User: I have a 73-residue minibinder designed against Gel scht from the Telluria group. The target sequence may be just one domain of that protein.

Target: MSALLVGGAALAAGPDDPSVQIKAPQASYKLHAQEFRDFAYVYVLANAQAIRFTQTGRRYWASLGSADKVELYPVAANVFVTQAGARVEFSDQGEQVAIDNFERLPSSAALGASKVRMVAAR

Starting design: GPKTVEEAVKLIKEKPDEAAEILLKIVEKNKDKFSEDEIEFLESRIEKLKKGKKLYEYTIEGAAKIIIRVLNQ

Here is the predicted structure of the unmutated complex.
């Protein structure tokens, strides 16, 4: 009796569809306590929005402008993802940051675009 | 002060000591028009300029854009 699940297939999502594949994101990498210090600053993005990165205990956060903060889940020492699928990658020991799927952050100014990439340095 | 992003970028690159003084005055005179994050970013980067340290190109562009946005309000 799975017809209702098939009826919900209007989602049309297969296992490889990024919009469906995201199980609850979890940290797949465990940072040492000092590793986030190089990233815990304000960066100004190419669109002039400010983004702040913070750490509380073993949880990591990003807030774009005055928007509510969104949790970052580490997947590598320098790479984090959000539940919505934004991907934050720091480089050059935190001197630079790139954000893929920027339009998926709360209060992004992406104007309905998709697969937006933002880069900043500090 | 600078009137365009390009003028602000040029000021920071070519006259960093003068830029630090001018930008700080703009921040102080217009503090209520900046967010707290923008103030933290700008003051931190202006302090780096006062110490004679170089900023990344993206950093200079970001600072210039925020400053000019506020000056045009």
């Amino acid at each position: 009796m799975s017809a209702l699940l098939v009826g919900g297939a209007a989602l049309a999502a297969g296992p490889d569809d990024p919009s469906v594949q995201i199980k609850a994101p979890q940290a797949s990498y465990k940072l040492h306590a000092q590793e986030f210090r190089d990233f815990a600053y304000v960066y100004v993005l190419a669109n002039a929005q400010a983004i702040r990165f913070t750490q509380t205990g073993r949880r990591y956060w990003a807030s774009l402008g005055s928007a509510d903060k969104v949790e970052l889940y580490p997947v590598a020492a320098n790479v984090f993802v959000t539940q919505a699928g934004a991907r934050v990658e720091f480089s050059d020991q935190g001197e630079q940051v790139a954000i893929d799927n920027f339009e998926r952050l709360p209060s992004s100014a992406a104007l309905g675009a998709s697969k937006v990439r933002m880069v900043a340095a500090r | 002060g600078p009137k365009t992003v390009e003028e602000a970028v040029k000021l920071i690159k070519e006259k960093p000591d003068e830029a630090a003084e001018i930008l700080l005055k703009i921040v102080e005179k217009n503090k209520d028009k900046f967010s707290e994050d923008e103030i933290e970013f700008l003051e931190s980067r202006i302090e780096k300029l006062k110490k004679g340290k170089k900023l990344y190109e993206y950093t200079i562009e970001g600072a210039a854009k925020i400053i000019i946005r506020v000056l045009n309000q």

How does the design sit?

Advisor: All structures and outcomes here are computed predictions, with no measurement behind them. The binder lays helices 3 and 4 against the target's strands. On helix 3, D37 and E40 form salt bridges with target R52, while F41 covers target V42 and V44. The binder's loop residue Y56 hydrogen-bonds to target D92. On helix 4, T59 and K65 hydrogen-bond to the target's backbone, and Y58 and I66 rest on small nonpolar side chains.

User: With that as the baseline, what does Y58E/E61Q do?

Advisor: Y58 lies against target V119 and A120, while E61, also on helix 4, has no lasting contact. The variant is predicted to bind far better and becomes the baseline. E58 lies against target A120 and A121, Q61 stays free, and binder E40 gains contact with target V42. These modest shifts don't explain so large a gain, and neither mutation can be credited alone.

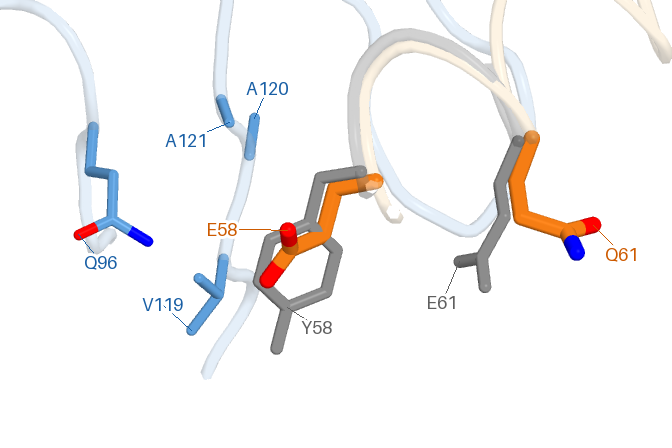
Y58E/E61Q, with old side chains in gray, new ones in orange, and target Q96, V119, A120 and A121 in blue. These views use one predicted model apiece and draw its polar contacts as dashes; the text follows the consensus of the predictions, so the two can differ.

User: What about D37N/F41Y?

Advisor: D37 pairs with target R52, and F41 covers target V42 and V44. This variant underperforms badly in silico. N37 keeps a hydrogen bond to R52 but no salt bridge, and the new tyrosine also reaches target Y43. The lost charge may be the cost, or a hydroxyl may be unwelcome beside the valines.

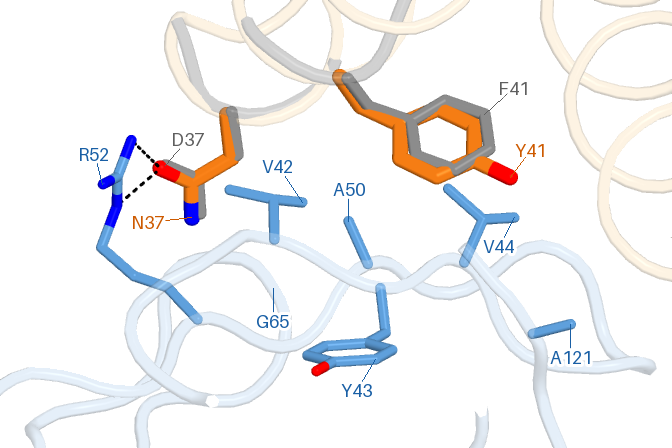
D37N/F41Y with target V42, Y43, V44 and R52.

User: And Y56H/K65V?

Advisor: Y56 hydrogen-bonds to target D92, and K65 to the backbone of target A46. Predicted binding is far worse. Both replacements still touch the target, but both hydrogen bonds disappear. Valine's side chain cannot donate one, though this pair alone doesn't show which loss matters.

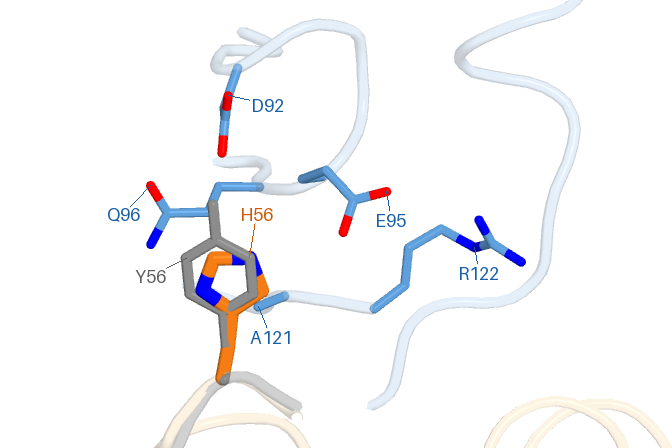
Y56H with target D92, E95, Q96 and A121.

User: How does R45A/T59Y fare?

Advisor: R45, on helix 3, sits against the like-charged target R122, and T59 hydrogen-bonds to the backbone of target A121 and R122. The variant is predicted to bind worse. A45 loses contact, and Y59 leans on those two residues without hydrogen bonds. Binder K48 and E58 gain hydrogen bonds, but K48 loses a salt bridge to target E95. Perhaps the bulky ring disturbs this corner.

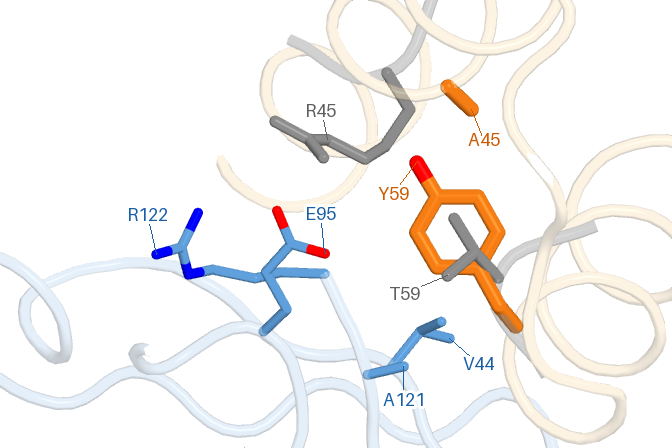
R45A/T59Y with target E95, A121 and R122.

User: What happens with K50R/Y56H?

Advisor: K50, on helix 3, has no regular partner, while Y56 bonds to target D92 and touches target E95, Q96 and A121. Predicted binding is about the same, so the baseline stays. R50 remains free, and H56 keeps only the A121 contact. The D92 bond therefore looks dispensable, which points to K65V as the likely problem in Y56H/K65V.

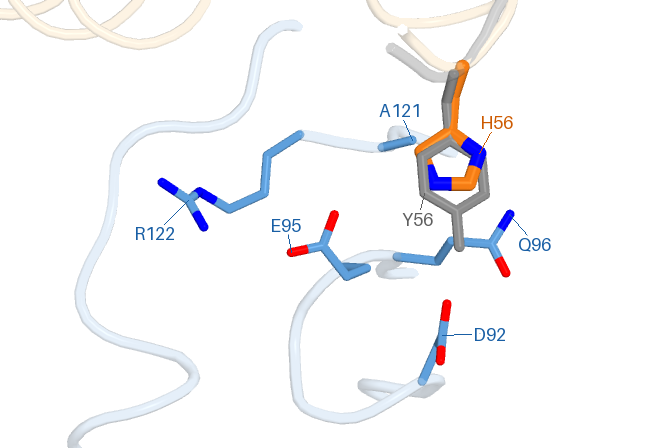
Y56H beside target D92, E95, Q96 and A121.

User: What does E40L/I66M do?

Advisor: E40 touches target V42 and pairs with target R52, and I66 rests on target V44. In silico, the variant underperforms by a wide margin. L40 only grazes R52, M66 still meets V44, and binder T59 loses its bond to target A121. Removing the salt bridge is a plausible cause, though methionine may contribute.

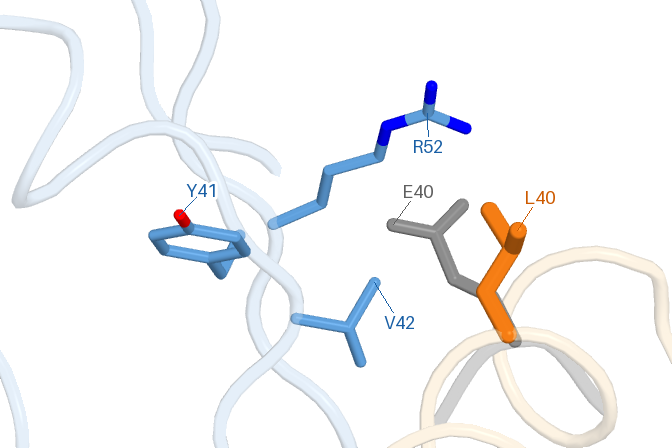
E40L with target Y41, V42 and R52.

User: And D37L/K65F?

Advisor: D37 pairs with target R52, while K65 bonds to target A46 and touches target A48. The variant is predicted to bind far worse. It has no reliable placement, so new contacts can't be read. Neither nonpolar replacement can make the old polar links, which may leave both helices poorly anchored.

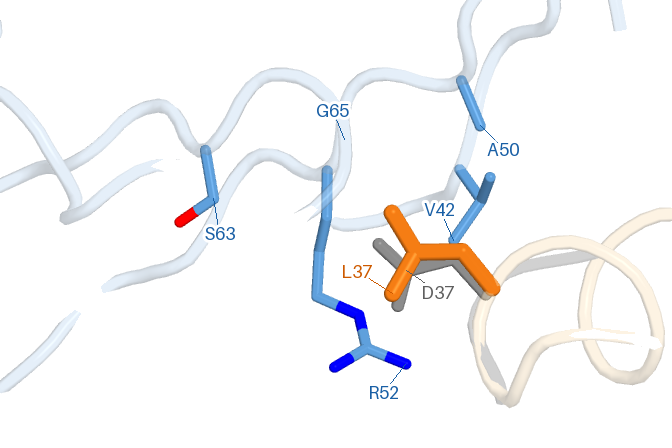
D37L with target V42, A50 and R52.

User: How about E58W/G62L?

Advisor: E58 lies against target A120 and A121, and G62, on helix 4, just brushes target V44. This pair underperforms heavily in silico. W58 spreads over more surface and hydrogen-bonds to target Q96, while L62 makes only glancing contacts. Both salt bridges to target R52 vanish, suggesting that added bulk on helix 4 shifts helix 3.

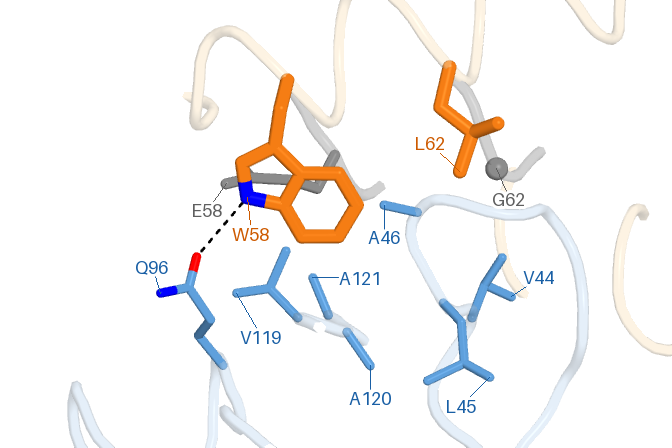
E58W/G62L with target V44, A46, Q96 and V119 to A121.

User: What comes of F41M/Y56N?

Advisor: F41 covers target V42 and V44, and Y56 meets target D92, E95, Q96 and A121. Binding is predicted to be far worse, and the binder's position becomes uncertain. Giving up both aromatic rings may remove too much packing surface.

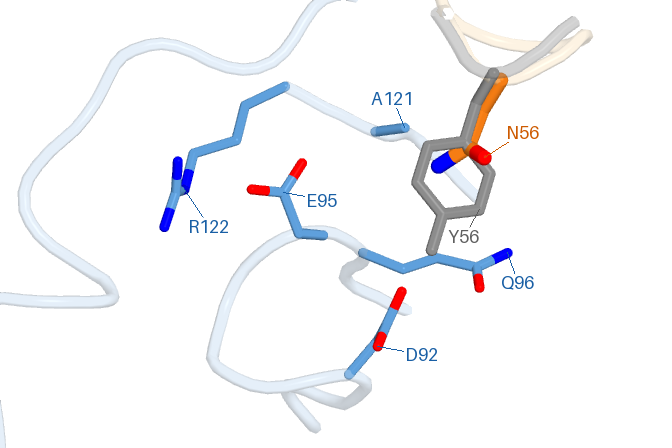
Y56N with target D92, E95, Q96 and A121.

User: And E36D/K65F?

Advisor: E36, on helix 3, skims target R52, and K65 bonds to the backbone of target A46. The variant strongly underperforms in silico. D36 has no lasting contact, and F65 touches target A48 without a hydrogen bond. Since E36 is peripheral, losing the donor at binder position 65 is the likelier cause.

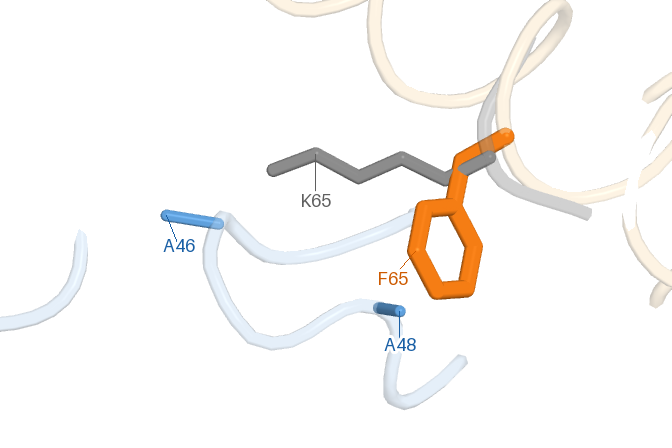
K65F with target A46 and A48.

User: What about E40D/I66A?

Advisor: E40 meets target V42 and R52, and I66 rests on target V44. The prediction is for far worse binding. D40 keeps the salt bridge but leaves V42, and A66 no longer reaches the target. Charge pairing apparently isn't enough when shorter side chains uncover the valines.

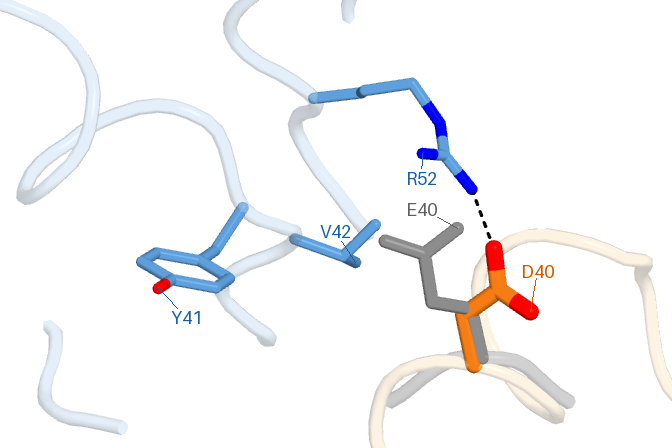
E40D with target Y41, V42 and R52.

User: How does Y56S/T59Y turn out?

Advisor: Y56 bonds to target D92, and T59 to the backbone of target A121 and R122. This variant is predicted to bind far worse, with no trustworthy arrangement of the complex. It may combine too little packing in the loop with too much bulk on helix 4.

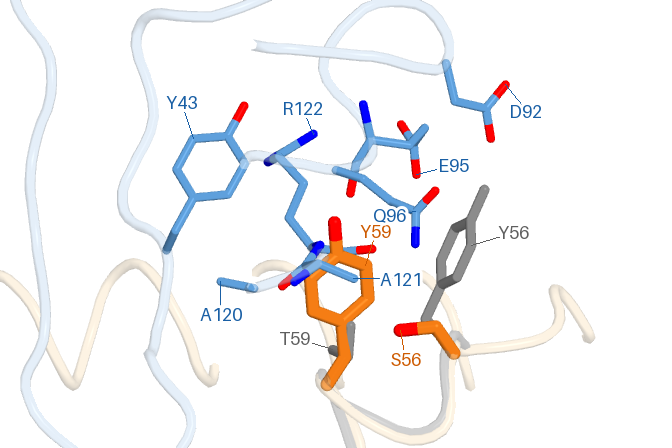
Y56S/T59Y overlaid on the baseline's pose, with target D92, E95, A121 and R122.

User: What does R45Q/T59A do?

Advisor: Both old residues touch target R122, R45 with a like charge and T59 with backbone hydrogen bonds there and at target A121. The variant outperforms the baseline in silico and replaces it. Q45 and A59 hardly touch the target. Binder K48 gains a bond to the R122 backbone, and binder E58 bonds to target Q96 and meets target A46, although some packing on target V42, V44 and R52 is lost.

R45A/T59Y also removes the like charge and gains those contacts, so they can't be the whole explanation. The difference may lie in the small residue at binder position 59, the glutamine at 45, or K48 keeping its salt bridge to target E95.

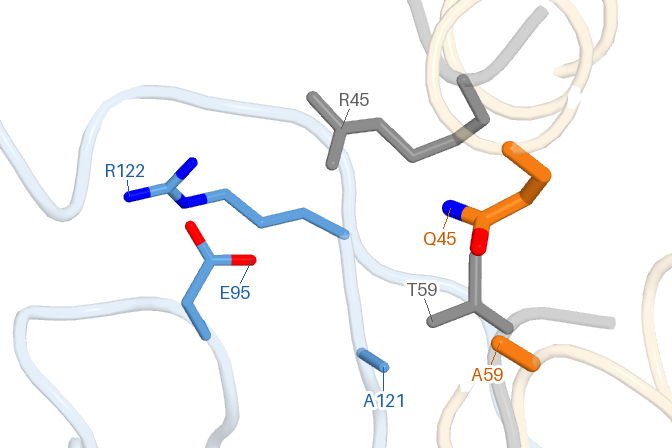
R45Q/T59A with target E95, A121 and R122.

User: From that baseline, what about E40N/Q61V?

Advisor: E40 still meets target V42 and R52, and Q61 now rests on target A46. Predicted binding is worse. V61 keeps the A46 contact and binder I66 regains target V44, but N40 only grazes V42. The missing salt bridge to R52 seems the likeliest reason.

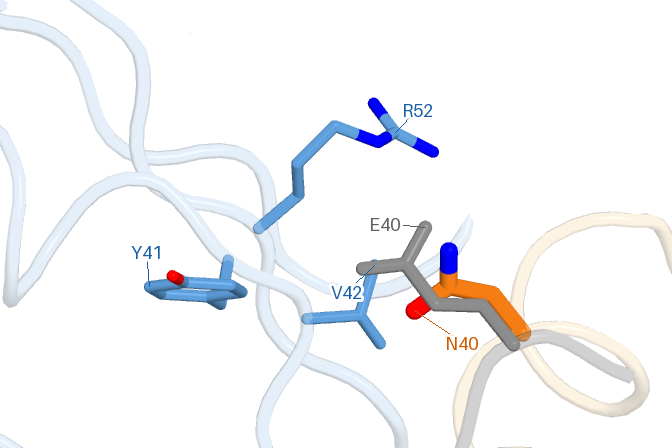
E40N with target Y41, V42 and R52.

User: And E40L/F41D?

Advisor: E40 pairs with target R52, and F41 sits on target V44. The variant underperforms severely in silico and can't be placed with confidence. It removes a carboxylate beside an arginine and adds one at a nonpolar patch, probably a mismatch in both places.

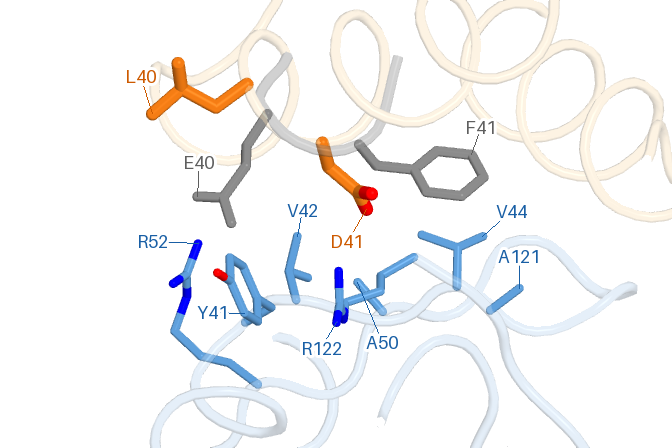
E40L/F41D overlaid on the baseline's pose, with target V42, V44 and R52.

User: What happens with E58F/I66T?

Advisor: E58 bonds to target Q96 and lies along target A46 and V119 to A121, while I66 lightly touches target V44 and A48. The pair is predicted to bind far worse. F58 keeps the packing but not the hydrogen bond, T66 grazes only A48, and binder Y56 leaves A121. Either the ring's bulk or the smaller, more polar threonine could be responsible.

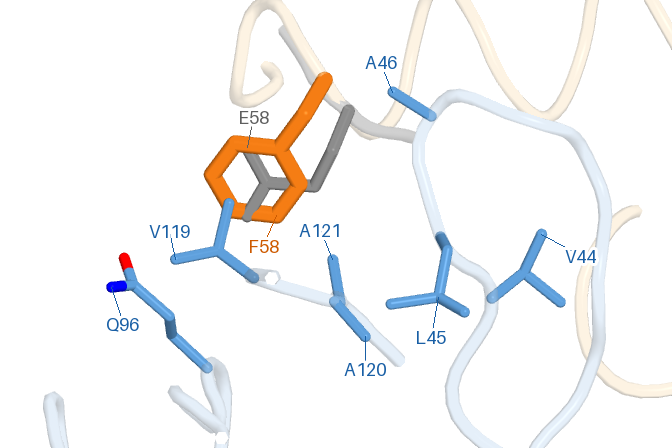
E58F with target A46, Q96 and V119 to A121.

User: How about Y56F/K65H?

Advisor: Y56 bonds to target D92, while K65 bonds to target A46 and now touches target N47. The variant is about level in silico, and the baseline stays. F56 fills the same site without a hydrogen bond, and H65 preserves the bond to the A46 backbone. A ring at binder position 56 and a donor at 65 appear to suffice.

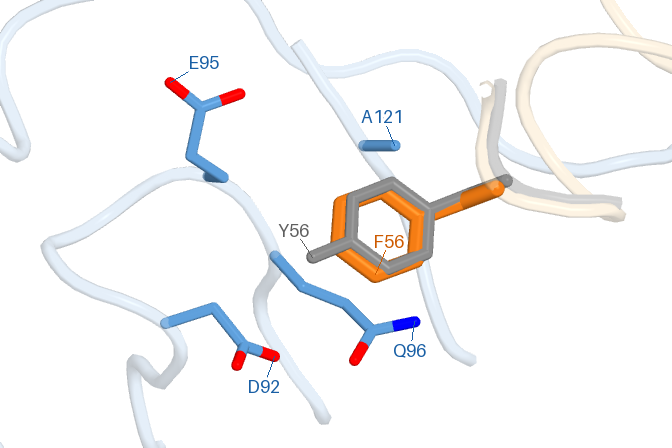
Y56F with target D92, E95, Q96 and A121.

User: What does K48D/G62Y do?

Advisor: K48, on helix 3, pairs with target E95 and bonds to the backbone of target R122. G62 skims target V44, L45, A46 and A48. Binding is predicted to be far worse, with no dependable pose. Aspartate could repel E95, and tyrosine may not fit where glycine lets the helix come close.

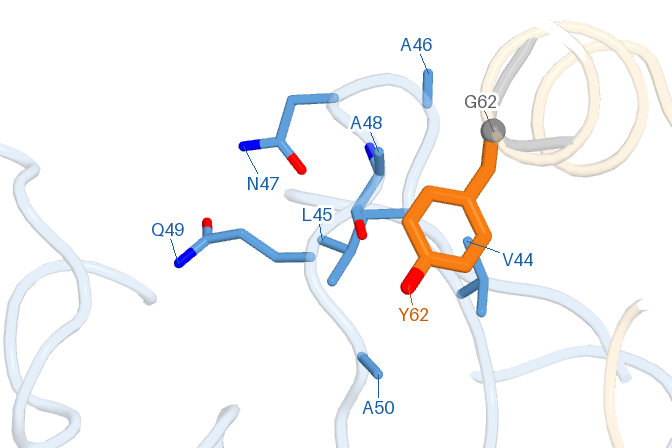
G62Y overlaid on the baseline's pose, with target V44 to A50.

User: And A59W/K65H?

Advisor: A59 just brushes target A121, and K65 bonds to target A46. In silico, this variant greatly underperforms. W59 presses on A121, H65 makes no hydrogen bond, and binder E58 loses A46. Because K65H is tolerated alongside Y56F, suspicion falls on tryptophan, which may push helix 4 out of position.

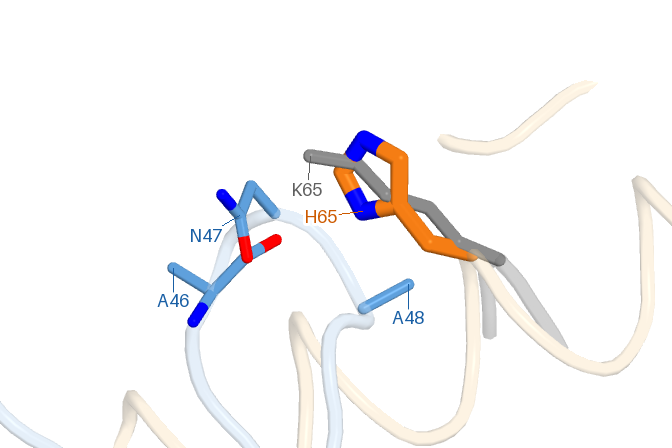
K65H with target A46, N47 and A48.

User: Which design is best overall?

Advisor: It is the one carrying R45Q/Y58E/T59A/E61Q: GPKTVEEAVKLIKEKPDEAAEILLKIVEKNKDKFSEDEIEFLESQIEKLKKGKKLYEEAIQGAAKIIIRVLNQ

It is predicted to bind far better than the starting design, and its interface is modelled with confidence.

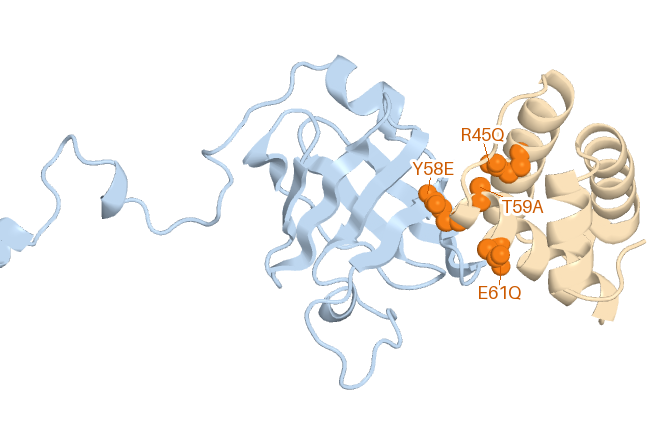
The final complex, with the target in pale blue, the binder in pale orange and the side chains that differ from the start as orange spheres.

User: So what does this target want from a binder?

Advisor: The predictions favor nonpolar cover for target V42 and V44, flanked by polar anchors. On helix 3, that means acidic D37 and E40 facing target R52, hydrophobic F41 on target V44, and positive K48 by target E95. Loop position 56 suits a ring, with tyrosine, phenylalanine and histidine all tolerated. On helix 4, they favor E58 reaching target Q96, Q61 against target A46, and a donor at 65 for the A46 backbone. Near target R122, neutral Q45 and small A59 do well together.

They disfavor bulky residues at binder positions 58, 59 and 62, neutralizing D37 or E40, nonpolar residues at 65, and the replacements tried for F41 and I66. Since every variant pairs two mutations, these single-position preferences remain inferences.